Side-chain swaps in a nanobody modelled against a BrnT family toxin

The target was a bacterial toxin of the BrnT family, and the binder was a 114-residue nanobody. All structures and binding effects described here were computed, and none was measured.

Target sequence: MDRLTGITGFQWDEGNLSKNPGKHGVANSESEDIFFNEPLIVADDMKHSGIERRWFALGKTNAERRLFVVFTIRKDKIRIISSRDMNRKEQNSYEKAEKNSSGIQD

Starting nanobody: DVQLQESGGGLVQAGGSLRLSCAASGSISSFYNMGWWRQAPGKEREFVARISRYGITDLADSVKGRFTISIDSAENTLALQMNRLKPEDTAVYYCFAKDDRDYWGQGTQVTVSS

This is the structural model for those sequences.
Amino acid sequence: MDRLTGITGFQWDEGNLSKNPGKHGVANSESEDIFFNEPLIVADDMKHSGIERRWFALGKTNAERRLFVVFTIRKDKIRIISSRDMNRKEQNSYEKAEKNSSGIQD
Amino acid sequence: DVQLQESGGGLVQAGGSLRLSCAASGSISSFYNMGWWRQAPGKEREFVARISRYGITDLADSVKGRFTISIDSAENTLALQMNRLKPEDTAVYYCFAKDDRDYWGQGTQVTVSS
């Protein structure tokens, strides 16, 4: 979460603008939504290599669609790399975060 | 029971600037996000800008480069700085805040004359 401090928006360019809507049926606005809803789980993508750090996020859209989003930070903007529906392992992790937020005991 | 109160609306000539403010009765740090929406006569309410609790901002394409959204934690207010205003920016502007519920202000009129 500390890495999101100072972010002022999203970067959309030719390399990512149509990628996720075409490949995964995820609108770019849906990918943005998850950063404005709770819970939001953010972690380092430890498998990154090369020059640019990556993170992944688990979150939900305004319509409650649960997404897995890979992103990087360029200057003060989030650049979405990949956005797709959560798999089962990711959804299980996310459901635990939701239950803890709602006060349901495990 | 959260209440949102907008201020700063008015009449301004095209090319001018206005600054809208939204005061909340509770701490604004408790919201997931806050934002501004607007509604022109005969049109649907449309998104203008939002800011998350982490300071991530998002603006509608029609206002990018002209409008800036910010939070003043010391004053417990949300602000919208509107520069280079155009007649098509004429609308009622609503403050919005979200936690598990949605909260709306009463709206403030912005009129941009040519």

The site combined helical target residues, including L4, E32, D33 and F36, with loop residues such as I7, F10, N37 and E38 and the strand residue K60. The starting nanobody met it through its CDR1 and CDR2 loops. Numbering is sequential along each chain and follows no antibody scheme. Each candidate was built on, and compared with, the best design so far, called the current lead.

The first candidate carried Y32W in CDR1 and G55M in CDR2. Y32 had rested against target E38, while G55 had only grazed target I7. Predicted binding was stronger, and this became the current lead. W32 reached target N37 and K60 as well as E38, and binder R53 also settled against E38. M55 remained marginal, so the broader tryptophan ring was the likelier contributor, although neither swap was tested alone.

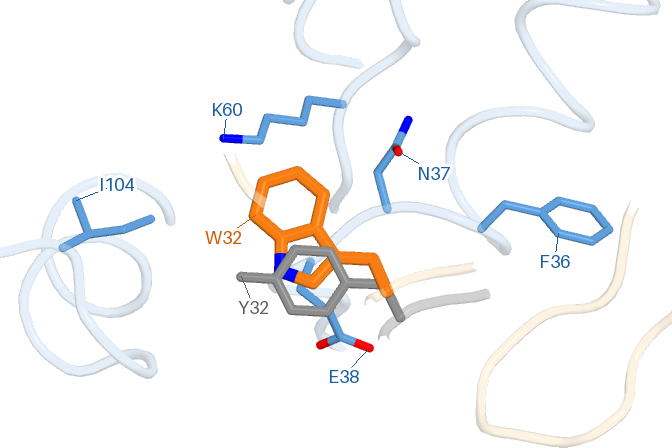
Y32W near target N37, E38 and K60, with the old side chain gray, the new one orange and target residues blue. Only one of the repeated predictions is pictured each time, with dashes for its possible hydrogen bonds; the text goes by what most predictions agree on, which may be fewer bonds.

The next candidate combined R50L in CDR2 with D100M in CDR3. R50 had formed a salt bridge with target D33 and lain against F36, whereas D100 had no stable contact. The pair was expected to hurt binding severely. No reliable complex emerged, plausibly because leucine cannot supply a positive charge to the target aspartate.

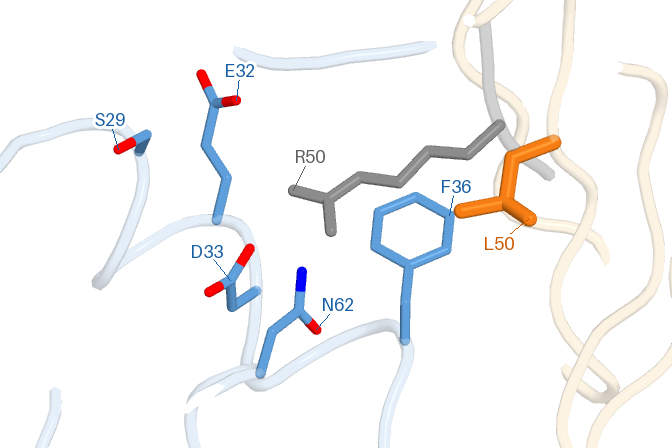
R50L shown with target E32, D33 and F36.

S52F and I56L altered two CDR2 residues that touched target F36, with I56 also contacting target L4 and I7. By the score, this candidate was far inferior. Its placement on the target was uncertain. A phenyl ring may have crowded the space that serine occupied, though the different branching of leucine could also have mattered.

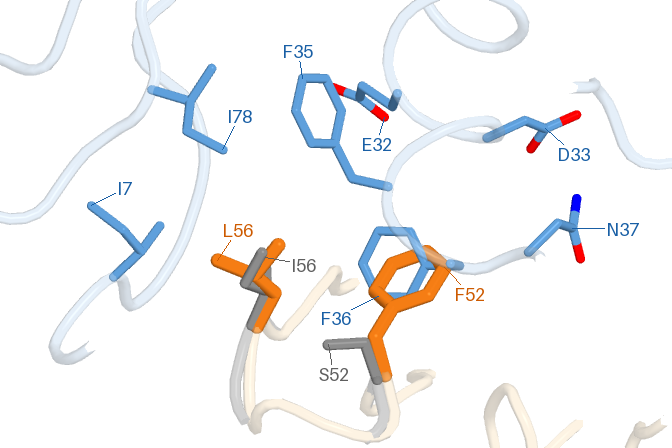
S52F and I56L, laid onto the earlier design's pose, near target I7, F35 and F36.

W32Y was then paired with K98N in CDR3. W32 had covered target N37, E38 and K60, and K98 had brushed target N37 and N62. Predicted binding was much weaker, and the model found no dependable arrangement. Tyrosine had been compatible with the starting interface, so its return alone was an incomplete explanation; shortening the lysine may have added to the loss.

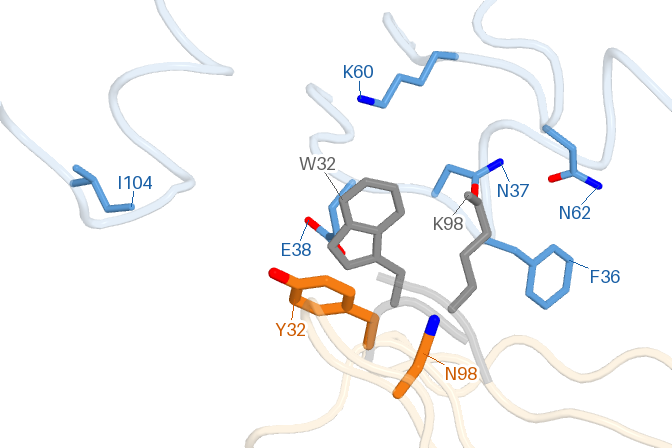
W32Y and K98N beside target N37, E38, K60 and N62.

N33Q in CDR1 and D58E in CDR2 each lengthened a side chain by one carbon. Both old residues had touched target F36; N33 had also hydrogen-bonded to its backbone, and D58 had sat near the like-charged target E32. The swaps were expected to help and were carried forward. Q33 stayed against F36 and hydrogen-bonded to target N37 and N62, while binder K98 came to rest on N62. E58 touched target F10 but remained close to E32, and binder T57 lost its hydrogen bond to the backbone of target T8. The longer amide probably suited the target asparagines, though the credit could not be divided.

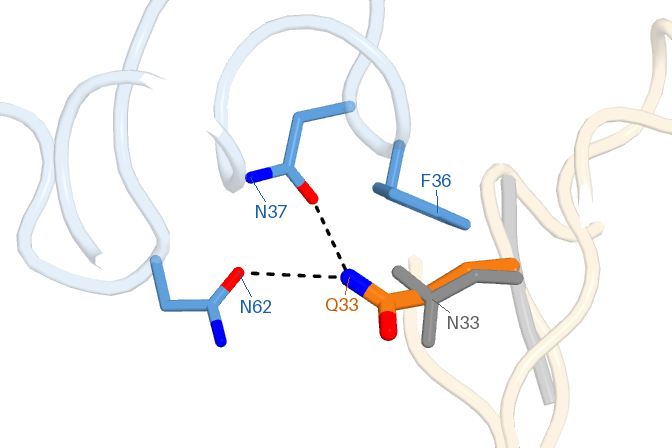
N33Q with target F36, N37 and N62.

Q33M and Y54W followed. Q33 had bonded to target N37 and N62, and Y54 in CDR2 had touched target M1 and E38, hydrogen-bonding to the latter. The result was far inferior by the score. M33 retained only F36, W54 retained only M1, and binder K98 left N62. Removing the amide and hydroxyl groups apparently cost more than was recovered by a new salt bridge from binder R53 to E38 and a contact from I56 to target F35.

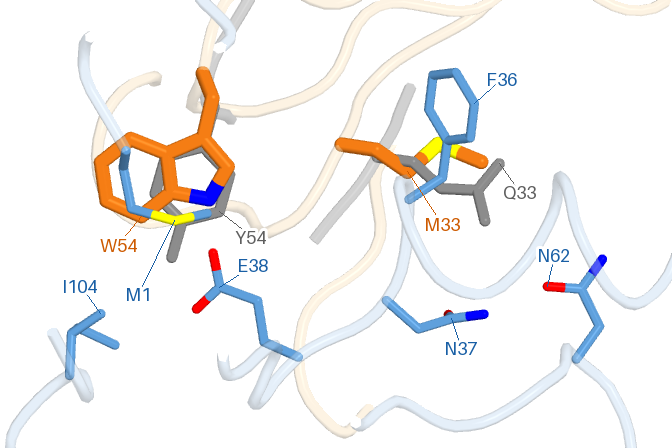
Q33M and Y54W near target M1, F36, N37, E38 and N62.

Two CDR2 residues were changed by I51V and M55L. I51 had made only glancing contact with target F36, as had M55 with target G6 and I7. Predicted binding was essentially unchanged, and the current lead was kept. V51 and L55 were similarly peripheral, which probably explained the tolerance of these conservative swaps.

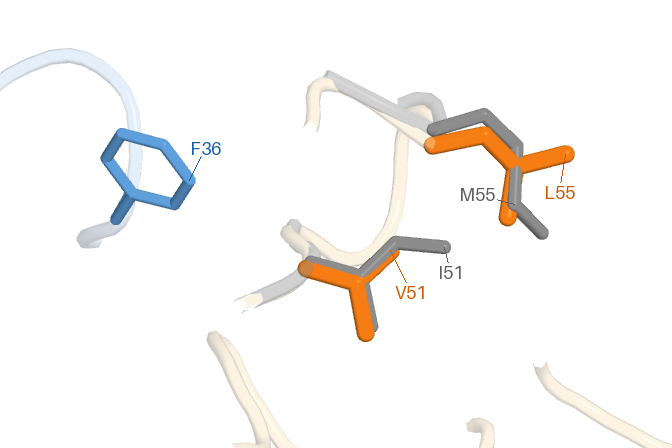
I51V and M55L shown with target F36.

W32N and R50N placed asparagine at both the tryptophan covering target N37, E38 and K60 and the arginine paired with target D33. A large loss of binding was predicted. The candidate could not be placed with confidence. A short, neutral amide presumably replaced neither the ring surface nor the charge.

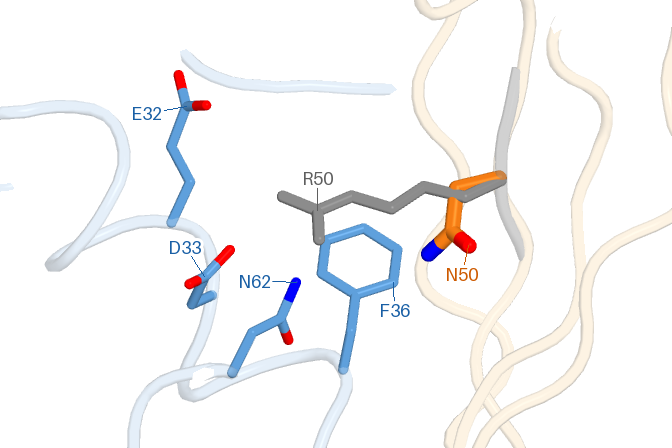
R50N, laid onto the earlier design's pose, near target E32, D33 and F36.

Another candidate joined W32R to I56M. W32 had lain across target N37, E38 and K60, and I56 against target L4, I7 and F36. This combination was expected to hurt. R32 kept E38 but brought a positive charge near K60, a possible source of repulsion. M56 gave up L4 and added target F10, F35 and I78. Binder R53 formed a salt bridge with E38, while Y54 no longer pressed against that residue.

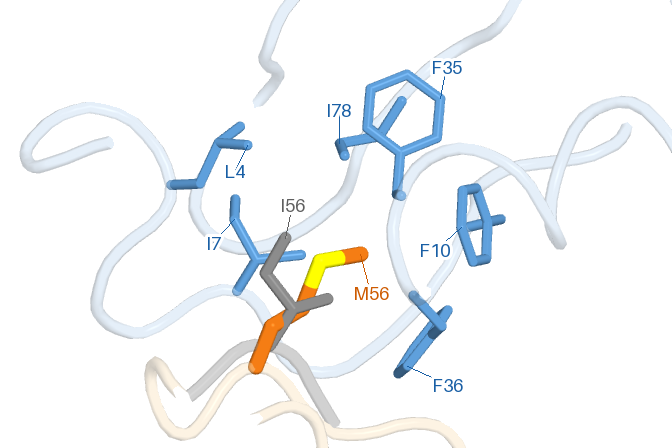
I56M among target L4, I7, F10, F35, F36 and I78.

R50K and S52R changed the salt-bridge partner of target D33 and the serine beside target F36. Predicted binding fell sharply. No trustworthy complex was obtained even though lysine preserved the charge. The reach and flat guanidinium group of R50 may have been needed, or arginine may simply have been too large at position 52.

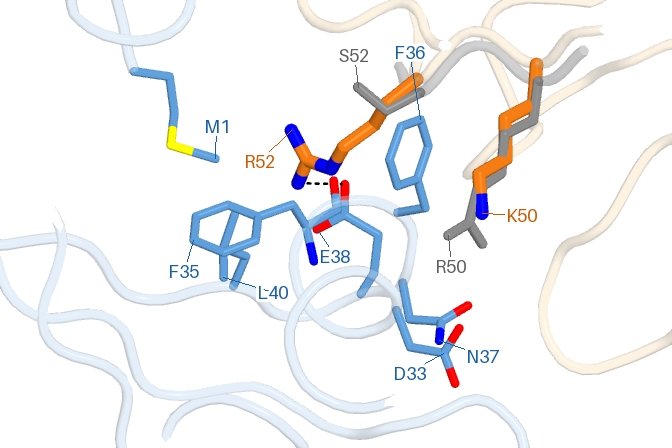
R50K and S52R near target D33, F35, F36 and E38.

I56M appeared again, now with W32H, replacing the isoleucine on target L4, I7 and F36 and the tryptophan on target N37, E38 and K60. By the score it was about level with the current lead, which stayed in place. H32 touched only E38, and M56 again extended to target F10, F35 and I78. This candidate differed from the W32R one only at position 32, so histidine suited that position better than arginine did, perhaps by avoiding a full positive charge beside K60. The wider methionine contacts may have offset the smaller ring.

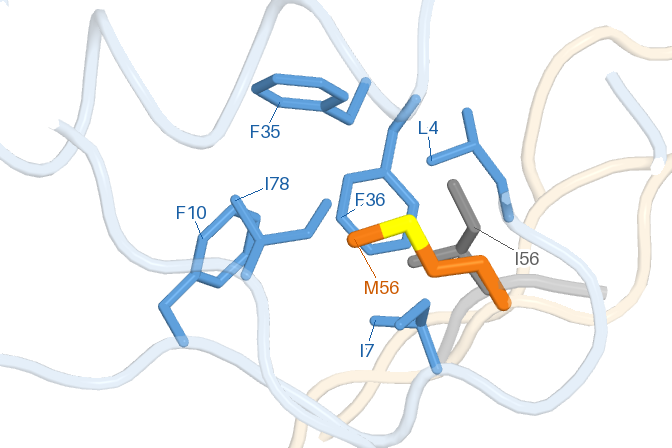
I56M with target I7, F10, F35, F36 and I78.

W32Y and Q33N restored the starting CDR1, replacing the residues that had reached target K60 and hydrogen-bonded to target N37 and N62. Predicted binding was far weaker. Y32 held N37 and E38 but not K60, N33 returned to the F36 backbone, and binder K98 lost N62. The longer reach of the tryptophan and glutamine pair therefore appeared to matter.

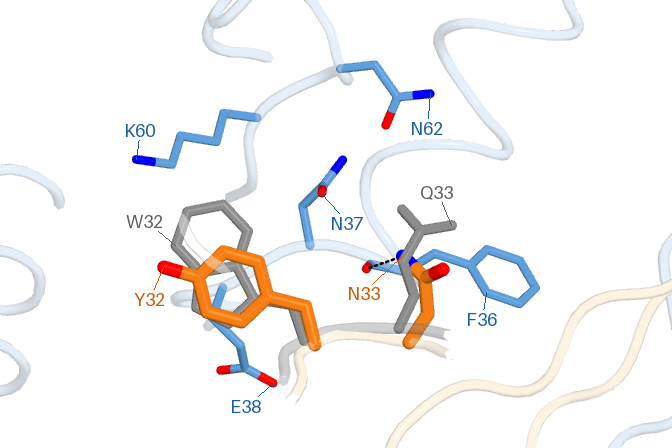
W32Y and Q33N beside target F36, N37, E38, K60 and N62.

R50L was next combined with S52G. Both original residues had contacted target F36, and R50 had also paired with target D33. These swaps were expected to hurt badly. The position of the nanobody was again unresolved. Glycine could not have caused crowding, so loss of the salt bridge or greater loop flexibility was a more plausible cause.

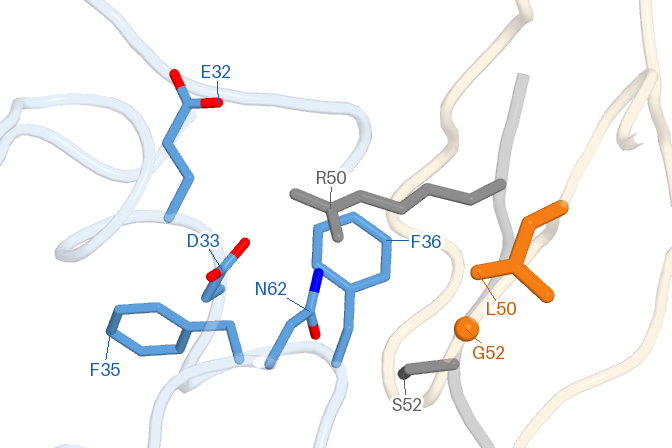
R50L and S52G near target D33, F35 and F36.

I51W and E58D came next. I51 had skimmed target F36, while E58 had touched target F10 near E32. The candidate was inferior by the score. The contacts at both positions hardly changed and did not explain the decline. Nearby, binder Y54 gained target L40 but lost its hydrogen bond to target E38, which formed a salt bridge with binder R53.

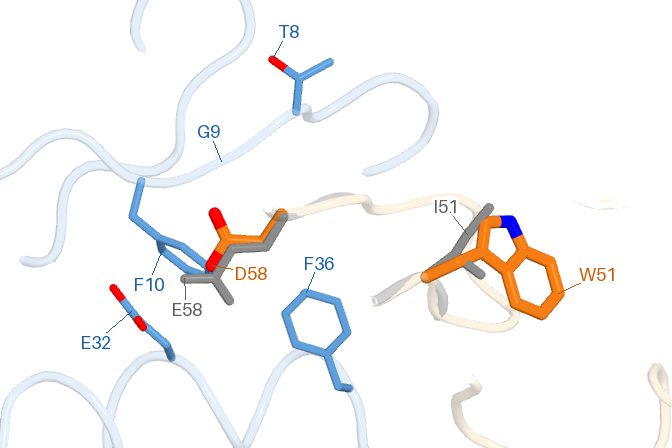
I51W and E58D shown with target F10, E32 and F36.

Y54R was tested with D99N in CDR3. Y54 had touched target M1 and hydrogen-bonded to E38, and D99 had no persistent target contact. Stronger binding was predicted, making this the current lead. R54 formed a salt bridge with E38, lay against target L40 and hydrogen-bonded to its backbone, while binder E58 gained target F36. Arginine plausibly suited this spot by offering both a countercharge and hydrogen-bond donors. N99 stayed clear of the target, although an indirect benefit from removing its charge could not be excluded.

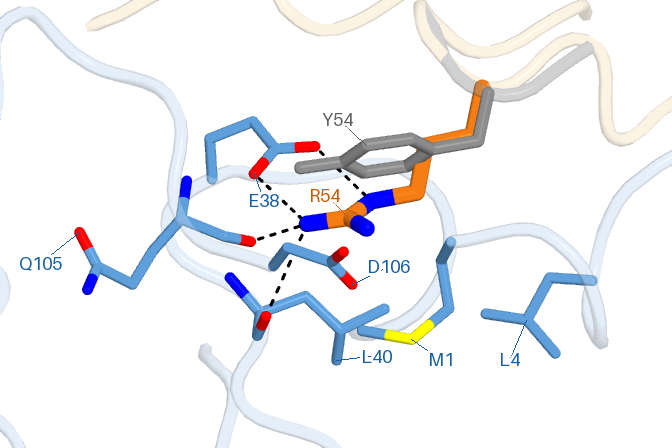
Y54R near target M1, E38 and L40.

I51V returned alongside S52Q, at positions that had respectively grazed and rested on target F36. The score placed this candidate far below the current lead. V51 and Q52 kept those contacts, but binder R54 lost its hold on target E38 and L40. New interactions, including a salt bridge from binder R53 to E38, did not compensate. Because I51V had been tolerated in an earlier pair, the larger glutamine was the likelier cause.

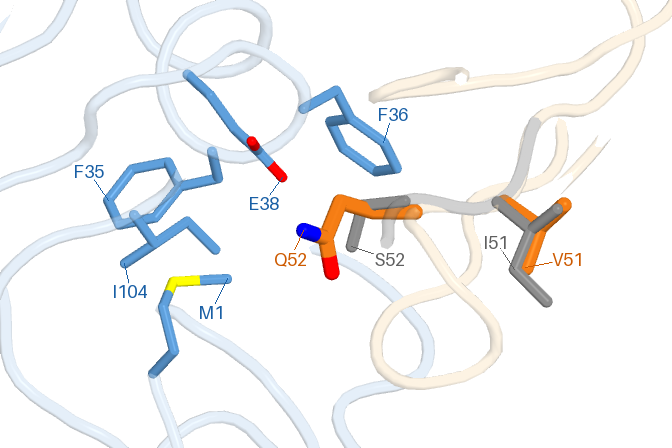
I51V and S52Q near target F35, F36 and E38.

Q33M and S52A removed the amide bonded to target N37 and N62 and the hydroxyl of the serine beside target F36. Predicted binding was much weaker. Both new residues still touched F36, but the bonds from position 33 disappeared, as did the salt bridge from binder R54 to target E38 and the contact from binder K98 to N62. Nonpolar contact with F36 seemed insufficient without the surrounding polar interactions.

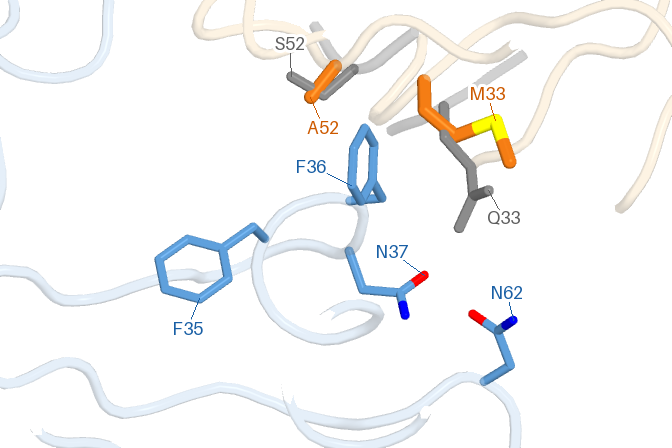
Q33M and S52A with target F35, F36, N37 and N62.

Q33I was paired with R53G in CDR2. Q33 had engaged target F36, N37 and N62, and R53 had leaned on target I104. The pair was expected to hurt greatly. No credible complex was modelled. Isoleucine could not reproduce the amide's hydrogen bonds, and glycine may have loosened the loop as well as removing the I104 contact.

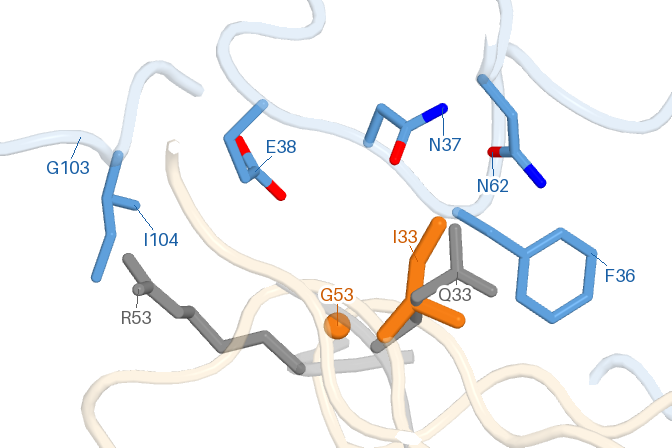
Q33I and R53G, laid onto the earlier design's pose, near target F36, N37, N62 and I104.

The best design overall was the candidate that introduced Y54R and D99N, which also carried Y32W, N33Q, G55M and D58E. Its interface was modelled with confidence, and its predicted binding was far stronger than that of the starting nanobody.

Final nanobody: DVQLQESGGGLVQAGGSLRLSCAASGSISSFWQMGWWRQAPGKEREFVARISRRMITELADSVKGRFTISIDSAENTLALQMNRLKPEDTAVYYCFAKNDRDYWGQGTQVTVSS

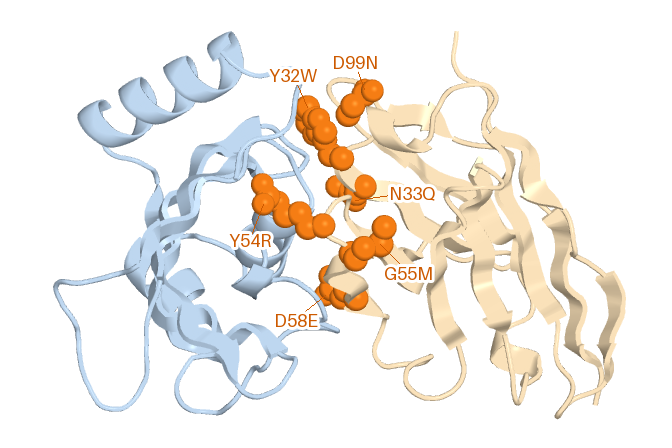
The whole final complex, with the target pale blue, the binder pale orange and the side chains that differ from the start as orange spheres.

The predictions favored a binder that surrounded target F36 and satisfied the polar groups around it. Binder position 50 was best served by arginine facing target D33, position 33 by glutamine reaching target N37 and N62, and position 54 by arginine engaging target E38 and the L40 backbone. Position 52 favored serine, with both larger and smaller residues appearing only in much poorer candidates. Position 32 suited a broad aromatic ring, preferably tryptophan, and position 56 a nonpolar side chain, isoleucine or possibly methionine, against target I7 and F36. Binder R53, the T57 backbone, E58 and K98 supplied supporting contacts, while positions 51 and 55 tolerated conservative swaps.

Because the swaps came in pairs, these preferences were inferences. On that basis, the predictions argued against replacing binder R50 or S52, shortening Q33 or making it nonpolar, and placing a positive charge at position 32 beside target K60.